User: A lone tryptophan sits in a helix near the start of my target, a bacterial Trm112 family protein, and my binder is an antibody Fv facing that site.

Target: MALQPWFAQLLVCPESKKPLIYFRDENFLFCPDSKLKYRIEDDIPVLLVDEAERLSDERVAELLAAAREQGLVS

Starting Fv: VH: EVQLLESGGGLVQPGGSLRLSCAASGFTFRRYIMSWVRQAPGKGLEWVSAIISGGGSTYYADSVKGRFTISRDNSKNTLYLQMNSLRAEDTAVYYCARVLKSNLGSFDLWGRGTLVTVSS VL: QSVLTQPPSVSAAPGQKVTISCSGSSSKIKDSLISWYQQLPGTAPKLLIYDNNKRPSGIPDRFSGSKSGTSATLGITGLQTGDEADYYCGTFDISLRVVVFGGGTKLTVL

Computed backbone of the complex, before any changes:
């Protein structure tokens, strides 16, 4: 099951301390500031910097554009 | 075996401090949300605090906010509760509990508890 | 000050069925996921039901959960003397962002 939306809204990036963007269909959490992608494993968000995927600037821009299109950011 | 074991309880005077520890074993502690739940003698369960797996977010019941601090050391598989400015109403058995995945209101693993008595 | 309301006690004979109610506001019940716990005398609580109606591994199907509106219900069939315990409902209150428990229900099996 995907994360409940209200729960996802409580989560912050452990590195930047900023709110995370939740991509529900792809089931991951994204921090634009730290350029980190956090996976969800067995319905548990793995909010550990050393296990996060570091993203290229190009990938960050793509995810931000997708988030705006989906109404996940203002 | 999957276990939580609390320690650090005892008798303390009002206004005093105490630090509780909870040793976890048998599961990947650093990936779980952890919580403290207390139970005053002869009374019901009262949630105290929770901490997200990476330690970046902490949550507290209003009754302990500003006096208690939850923390964790993922390298030692240990959860902590620093209790300051203790009051008689803090007297309780304190349980360490594991949150079921991301369901913040469900605790699928409990320790046996440690008793904290606040008395003059 | 968030409280879920449970009856203080219930009783029934061995082999019978009992239900325990848990009620509260929409942010506590209707819009939230309910868990139930059993606490045998002198022991730590044990999770019986999560996500309103799901059983953890090892919990027999004579324990059941349901939710309707602002009320949740724990059902226990085929009562045994070993079921004599305190029972608590619990949830995460979405609006207050805190975990709340019910006051507890003492089940007596006579």
């Amino acid at each position: 099951m995907a994360l409940q939306p209200w729960f996802a809204q409580l989560l912050v990036c452990p590195e930047s301390k900023k709110p995370l963007i939740y991509f529900r269909d792809e089931n991951f959490l994204f921090c634009p500031d730290s350029k980190l992608k956090y996976r969800i494993e067995d319905d548990i968000p793995v909010l550990l910097v050393d296990e996060a995927e570091r993203l290229s600037d190009e990938r960050v821009a793509e995810l931000l554009a997708a988030a705006r299109e989906q109404g996940l950011v203002s | 075996e999957v276990q939580l074991l609390e320690s650090g309880g005892g008798l303390v005077q009002p206004g005093g401090s105490l630090r509780l520890s909870c040793a976890a074993s048998g599961f990947t502690f650093r990936r779980y949300i952890m919580s403290w739940v207390r139970q005053a003698p002869g009374k019901g369960l009262e949630w105290v605090s929770a901490i997200i797996s990476g330690g970046g977010s902490t949550y507290y019941a209003d009754s302990v906010k500003g006096r208690f601090t939850i923390s964790r050391d993922n390298s030692k598989n240990t959860l902590y509760l620093q209790m300051n400015s203790l009051r008689a109403e803090d007297t309780a058995v304190y349980y360490c509990a594991r949150v079921l995945k991301s369901n913040l209101g469900s605790f699928d693993l409990w320790g046996r508890g440690t008793l904290v008595t606040v008395s003059s | 000050q968030s409280v879920l309301t449970q009856p203080p006690s219930v009783s029934a004979a061995p082999g019978q069925k009992v239900t325990i109610s848990c009620s509260g506001s929409s942010s506590k019940i209707k819009d939230s996921l309910i868990s139930w716990y059993q606490q045998l005398p002198g022991t730590a609580p044990k999770l019986l039901i999560y996500d309103n109606n799901k059983r953890p591994s090892g919990i027999p199907d004579r324990f059941s959960g349901s939710k309707s509106g602002t009320s949740a219900t724990l059902g226990i069939t085929g009562l045994q003397t070993g079921d004599e315990a305190d029972y608590y409902c619990g949830t995460f209150d979405i609006s207050l962002r805190v975990v709340v428990f019910g006051g507890g229900t003492k089940l007596t099996v006579l």

How should I read the comparisons?

Advisor: The structures are predicted, and every verdict on binding is computed from their interfaces rather than measured. Numbering is sequential along each chain. Binder residues carry VH or VL, and all others belong to the target.

User: The first round pairs VH Arg30→Ile with VH Ile52→Trp. The arginine rests on Leu48 and forms salt bridges with Asp50 and Glu51, while the isoleucine touches Leu47. Does this variant lose or gain affinity?

Advisor: It is predicted to lose a great deal, so the starting design stays. No reliable bound arrangement emerges. Lost charge pairing or an oversized tryptophan could be responsible.

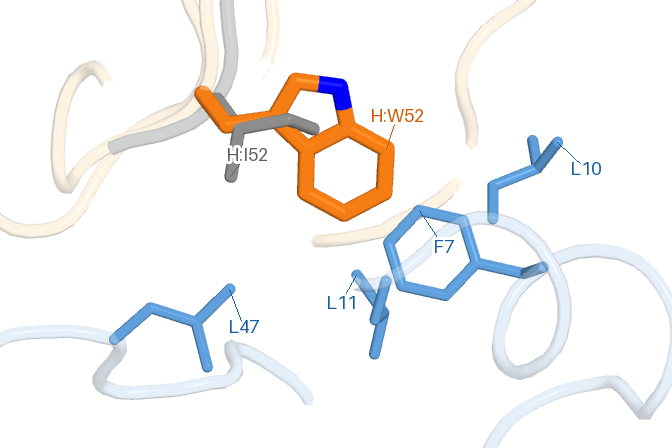
VH Ile52→Trp near Phe7, Leu10, Leu11 and Leu47, with the old side chain gray, the new one orange and target residues blue. In every panel, a dashed line is a polar contact in that particular model; a bond that most other predictions lack is treated as absent in the text.

User: Assume VH Arg31→Phe and VH Ser102→Glu go in. The arginine pairs with Glu41 and Glu51, touches Val46 and lies near Arg39. The serine touches Phe7 and hydrogen-bonds to the Asp43 backbone. Is binding predicted to drop?

Advisor: Yes, steeply, and neither swap is kept. The Fv has no dependable placement. A glutamate may be unwelcome beside the acidic loop around Asp43, though the phenylalanine could also fit badly.

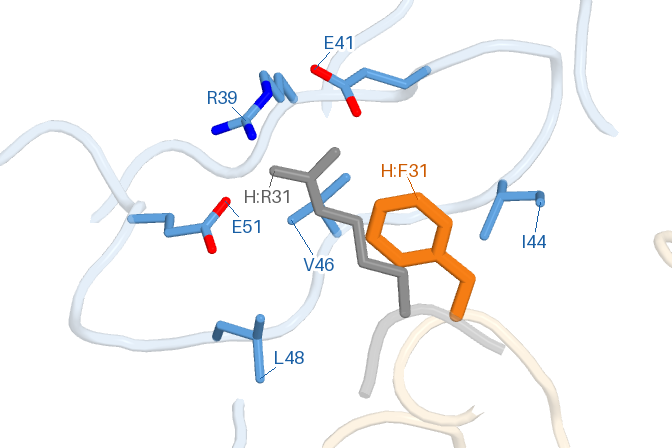
VH Arg31→Phe with Arg39, Glu41, Val46 and Glu51.

User: VH Leu104, in CDR-H3, lies against Phe7. What does VH Leu104→Val do to affinity?

Advisor: It leaves predicted affinity about where it is, so leucine stays. Valine touches both Trp6 and Phe7, suggesting that either branched hydrophobic side chain can cover these rings.

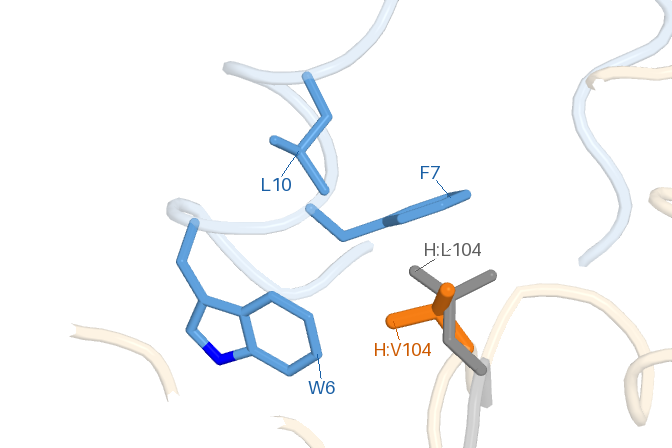
VH Leu104→Val beside Trp6, Phe7 and Leu10.

User: VL Ile94, in CDR-L3, rests on Trp6. Does VL Ile94→Leu improve binding?

Advisor: No, modelled binding is on a par, and isoleucine remains. Leucine meets the same ring, which seems indifferent to where the side chain branches.

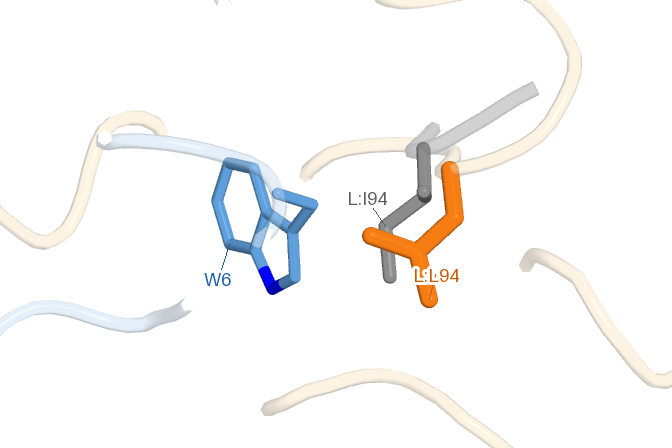
VL Ile94→Leu next to Trp6.

User: In CDR-H2, both VH Ser53 and VH Gly54 graze Leu47 and Leu48, and the serine also brushes Pro45. Do VH Ser53→Gly and VH Gly54→Pro bring stronger binding?

Advisor: No, the prediction roughly matches the starting design, which stays. Proline settles against Leu48, while the new glycine makes no lasting contact. A small gain and a small loss may cancel.

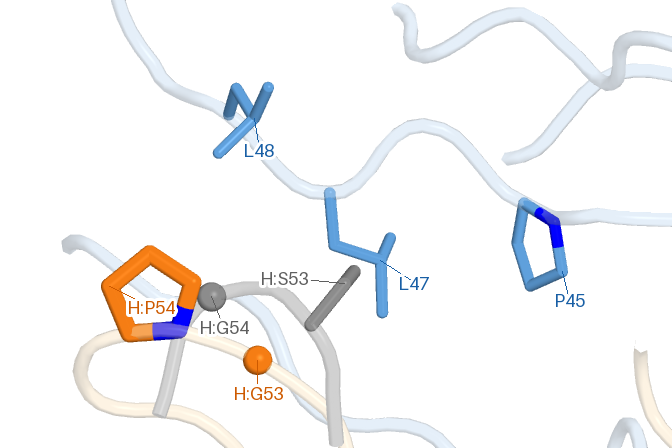
VH Ser53→Gly and VH Gly54→Pro near Pro45, Leu47 and Leu48.

User: Back to VH Arg30, with its contacts to Leu48, Asp50 and Glu51. Verdict on VH Arg30→Lys?

Advisor: Neutral in the prediction, so arginine stays. Lysine keeps the Leu48 contact and the Glu51 salt bridge but misses Asp50, which suggests that this second bridge is dispensable.

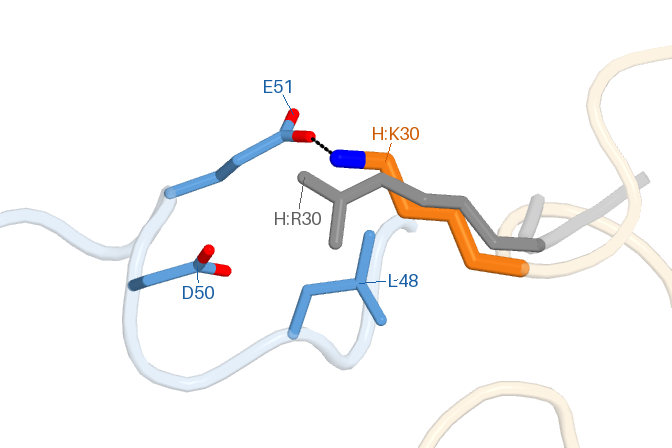
VH Arg30→Lys with Leu48, Asp50 and Glu51.

User: The next round combines VH Arg31→Ile with VH Gly54→Pro. The arginine bridges to Glu41 and Glu51 and sits by Val46 and Arg39, and the glycine skims Leu47 and Leu48. Is affinity lost or gained?

Advisor: It is predicted to gain, making this the best design so far. VH Ile31 nestles against Ile44 and Val46, and VH Pro54 lightly touches Pro14 and Leu48. The VH Gly55 backbone gains a hydrogen bond to Lys17, while VH Arg30 lets go of Asp50. Hydrophobic packing and relief from repulsion by Arg39 may outweigh the lost salt bridges, but neither swap is tested alone.

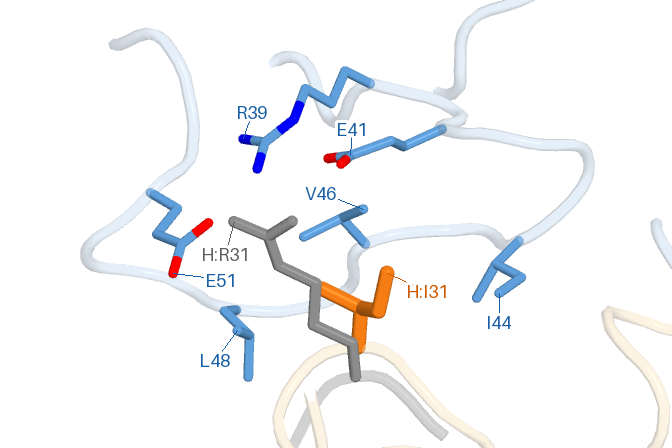
VH Arg31→Ile among Arg39, Glu41, Ile44, Val46 and Glu51.

User: Suppose VH Gly55→Ser is added, where the backbone now bonds to Lys17. Is binding expected to fall?

Advisor: No, it is expected to stay level, and glycine is retained. Serine preserves that bond and adds one to the Pro14 backbone, perhaps worth little because it replaces bonds to water.

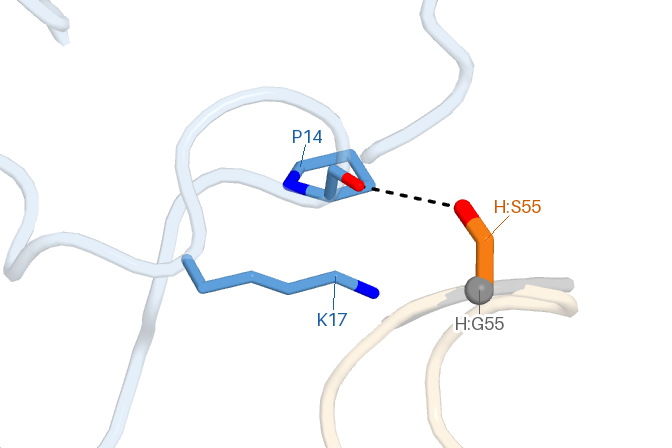
VH Gly55→Ser beside Pro14 and Lys17.

User: VH Ser57 only brushes Leu10 and Val12. What does VH Ser57→Met do to affinity?

Advisor: It raises predicted affinity and joins the best design so far. Methionine reaches Leu11, Val12 and Leu47, and VH Pro54 now sits firmly on Leu48. The long, flexible side chain probably buries hydrophobic surface that serine is too short and polar to cover.

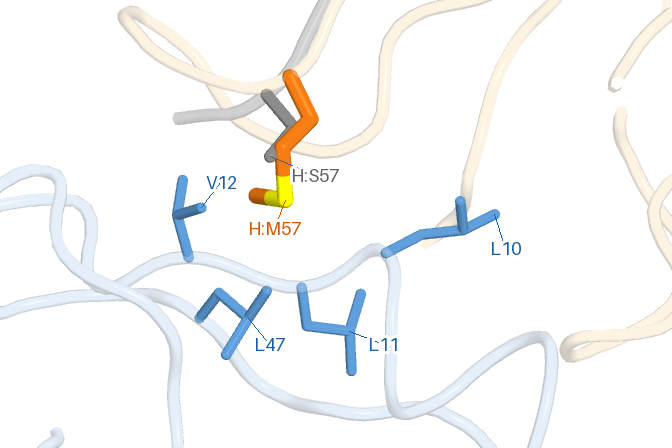
VH Ser57→Met with Leu10, Leu11, Val12 and Leu47.

User: VH Tyr32, in CDR-H1, leans on Ile44. Does the VH Tyr32→Asp version bind better?

Advisor: No, it is computed to bind about as well, so tyrosine stays. Aspartate hardly reaches Ile44, implying that the ring's contact contributes little.

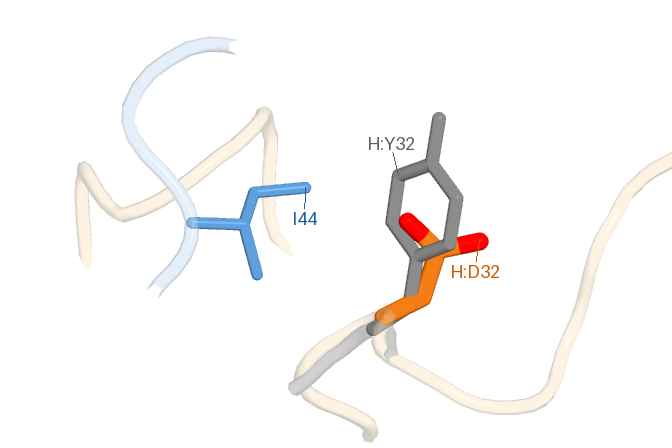
VH Tyr32→Asp near Ile44.

User: VH Pro54 sits on Leu48, and VH Lys101 lies along Asp43 and Ile44. Do VH Pro54→Ile and VH Lys101→Gly strengthen binding?

Advisor: No, predicted binding is comparable, and both are set aside. Isoleucine just grazes Pro14, and glycine skims Asp42, Asp43 and Ile44. VH Ser102 gains a hydrogen bond between its backbone and that of Asp43, which may offset the lost packing.

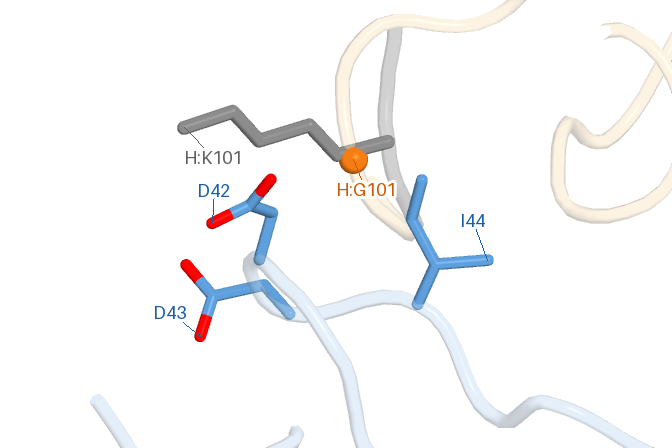
VH Lys101→Gly beside Asp42, Asp43 and Ile44.

User: VH Met57 covers Leu11, Val12 and Leu47, and VH Lys101 still meets Asp43 and Ile44. Verdict on VH Met57→Ser with VH Lys101→Tyr?

Advisor: Strongly detrimental in the prediction, so both are discarded. No trustworthy complex forms in the model. Returning to serine undoes an earlier gain, but serine has supported a bound structure before, so the bulky tyrosine probably adds trouble.

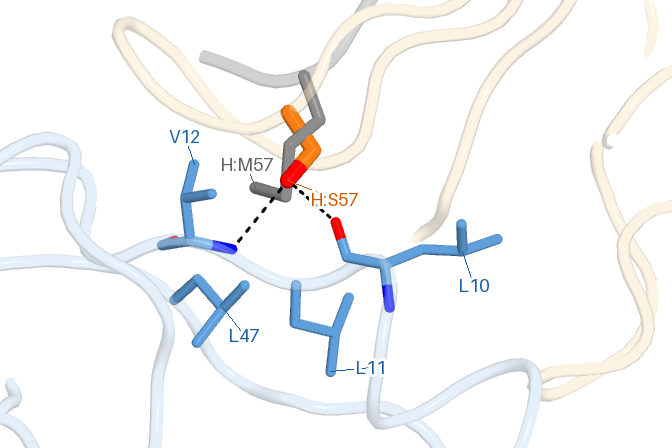
VH Met57→Ser near Leu10, Leu11, Val12 and Leu47.

User: Now take VH Lys101→Asp with VH Ser102→Ala. The lysine touches Asp43 and Ile44, and the serine touches Phe7 and bonds to the Asp43 backbone. Does affinity go down or up?

Advisor: Predicted affinity goes far down, and the pair is dropped. Aspartate makes only glancing contact with Asp43 and Ile44, whereas alanine keeps Phe7 and bonds to Asp43 backbone to backbone. Since glycine is tolerated at VH 101, a negative charge facing an acidic loop is the likelier cause, though it isn't isolated.

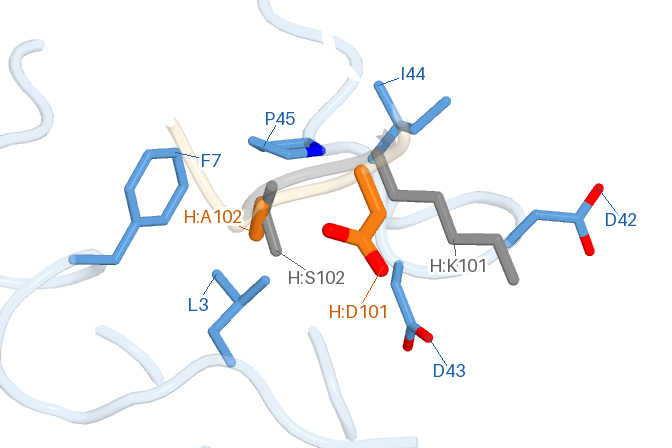
VH Lys101→Asp and VH Ser102→Ala with Phe7, Asp42, Asp43 and Ile44.

User: Assume VH Tyr59→Arg and VL Phe92→Asp are introduced. The tyrosine hydrogen-bonds to the Leu10 backbone, and the phenylalanine lies against Trp6. Is binding predicted to drop?

Advisor: Yes, it is, so neither carries forward. Arginine scarcely reaches Leu10, and aspartate scarcely reaches Trp6. Charged groups probably make poor substitutes for rings at this hydrophobic helix, but their separate costs are unknown.

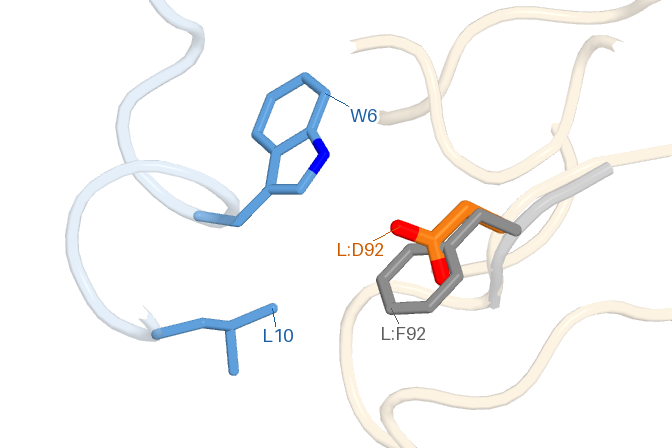
VL Phe92→Asp beside Trp6 and Leu10.

User: VH Arg30 now touches Leu48 and pairs with Glu51, close to Arg39, while VL Ile94 rests on Trp6. What do VH Arg30→Asn and VL Ile94→Leu do to affinity?

Advisor: They reduce it sharply in the prediction and are left out. Asparagine keeps Leu48 but loses the salt bridge, and leucine still meets Trp6. The VL swap alone is neutral in an earlier design, which points to the missing positive charge at VH 30.

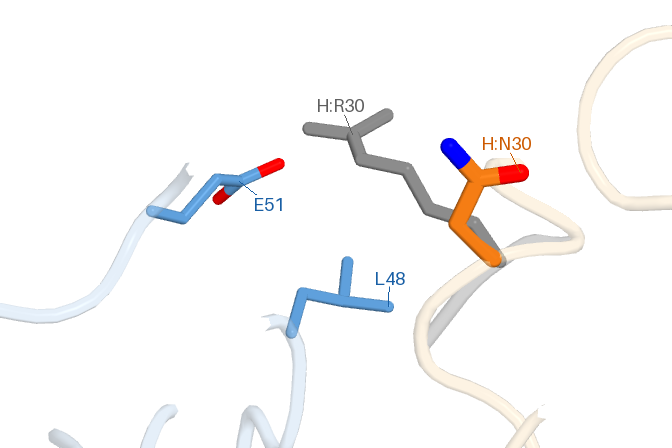
VH Arg30→Asn with Leu48 and Glu51.

User: VH Ile52 now touches Phe7, and VH Gly56 has no stable partner. Do VH Ile52→Phe and VH Gly56→Leu improve binding?

Advisor: Yes, modelled binding improves, and this becomes the best design so far. Phenylalanine contacts Phe7 and Leu11, and leucine lies against Val12 and Lys17. VH Pro54 closes onto Pro14, although VH Met57 gives up Leu47. Broader hydrophobic coverage is the likely reason, and either swap or both could supply it.

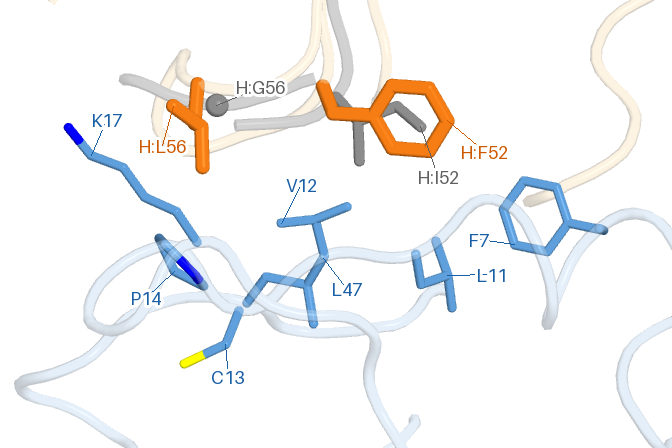
VH Ile52→Phe and VH Gly56→Leu with Phe7, Leu11, Val12 and Lys17.

User: VH Tyr59 now only grazes Leu10, and VL Ile29 has no consistent target contact. Do VH Tyr59→Phe and VL Ile29→Ser bring stronger binding?

Advisor: No, computed binding is much the same, and neither is adopted. Phenylalanine also grazes Leu10 and serine makes no lasting contact, so both positions appear peripheral here. A new hydrogen bond from the VL Asp31 backbone to Gln4 brings no evident benefit.

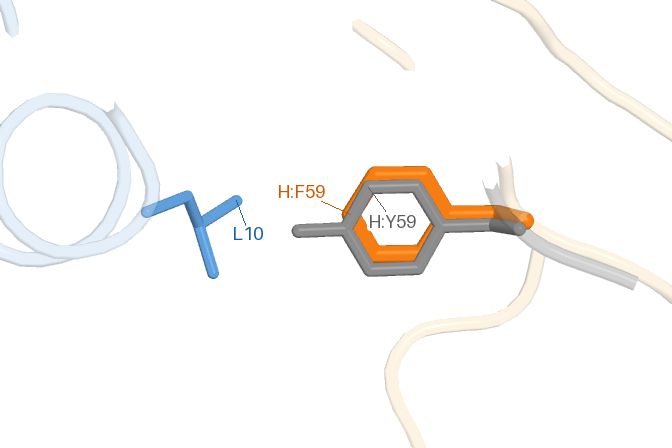
VH Tyr59→Phe near Leu10.

User: Which design comes out best overall?

Advisor: The one carrying VH Arg31→Ile, Ile52→Phe, Gly54→Pro, Gly56→Leu and Ser57→Met, with VL unchanged. Its interface is confidently modelled, and it is predicted to bind far better than the start.

Final Fv: VH: EVQLLESGGGLVQPGGSLRLSCAASGFTFRIYIMSWVRQAPGKGLEWVSAIFSPGLMTYYADSVKGRFTISRDNSKNTLYLQMNSLRAEDTAVYYCARVLKSNLGSFDLWGRGTLVTVSS VL: QSVLTQPPSVSAAPGQKVTISCSGSSSKIKDSLISWYQQLPGTAPKLLIYDNNKRPSGIPDRFSGSKSGTSATLGITGLQTGDEADYYCGTFDISLRVVVFGGGTKLTVL

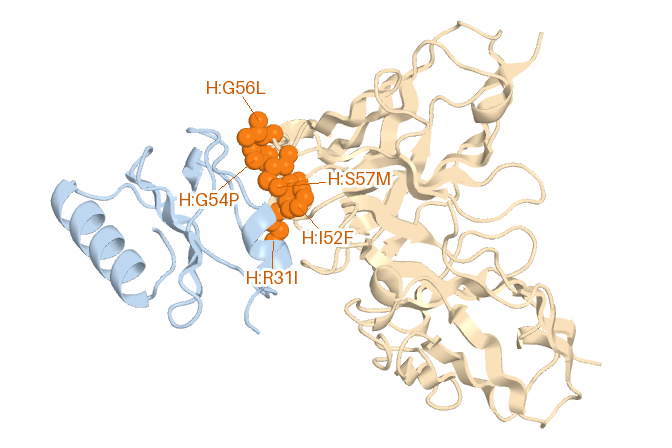
The whole final complex, with the target pale blue, the binder pale orange and side chains that differ from the start as orange spheres.

User: So what does this target want from a binder?

Advisor: The predictions favor broad hydrophobic coverage with a well-placed positive charge. In CDR-H2, that means VH Phe52 on Phe7 and Leu11, VH Leu56 on Val12 and Lys17, and VH Met57 on Leu11 and Val12. Only the methionine's benefit is shown by a single swap. VH Pro54 covers Pro14 and Leu47, though it appears replaceable.

VH Ile31 suits Ile44 and Val46, while VH 30 favors arginine or lysine to pair with Glu51. Around the helix, VH Ile33 meets Phe7 and VL Arg97 meets Leu10, both untested, while VH Leu104, VL Phe92 and VL Ile94 give Trp6 nonpolar partners. By the acidic loop, VH Lys101 pairs with Asp42 in the final design, although glycine is tolerated, and a small residue at VH 102 bonds to the Asp43 backbone.

The predictions argue against removing the charge at VH 30, placing acids at VH 101 or 102, and replacing the rings at VH 59 and VL 92 with charges. Tryptophan at VH 52, phenylalanine at VH 31 and tyrosine at VH 101 also look risky. All these warnings come from paired swaps, so each remains an inference.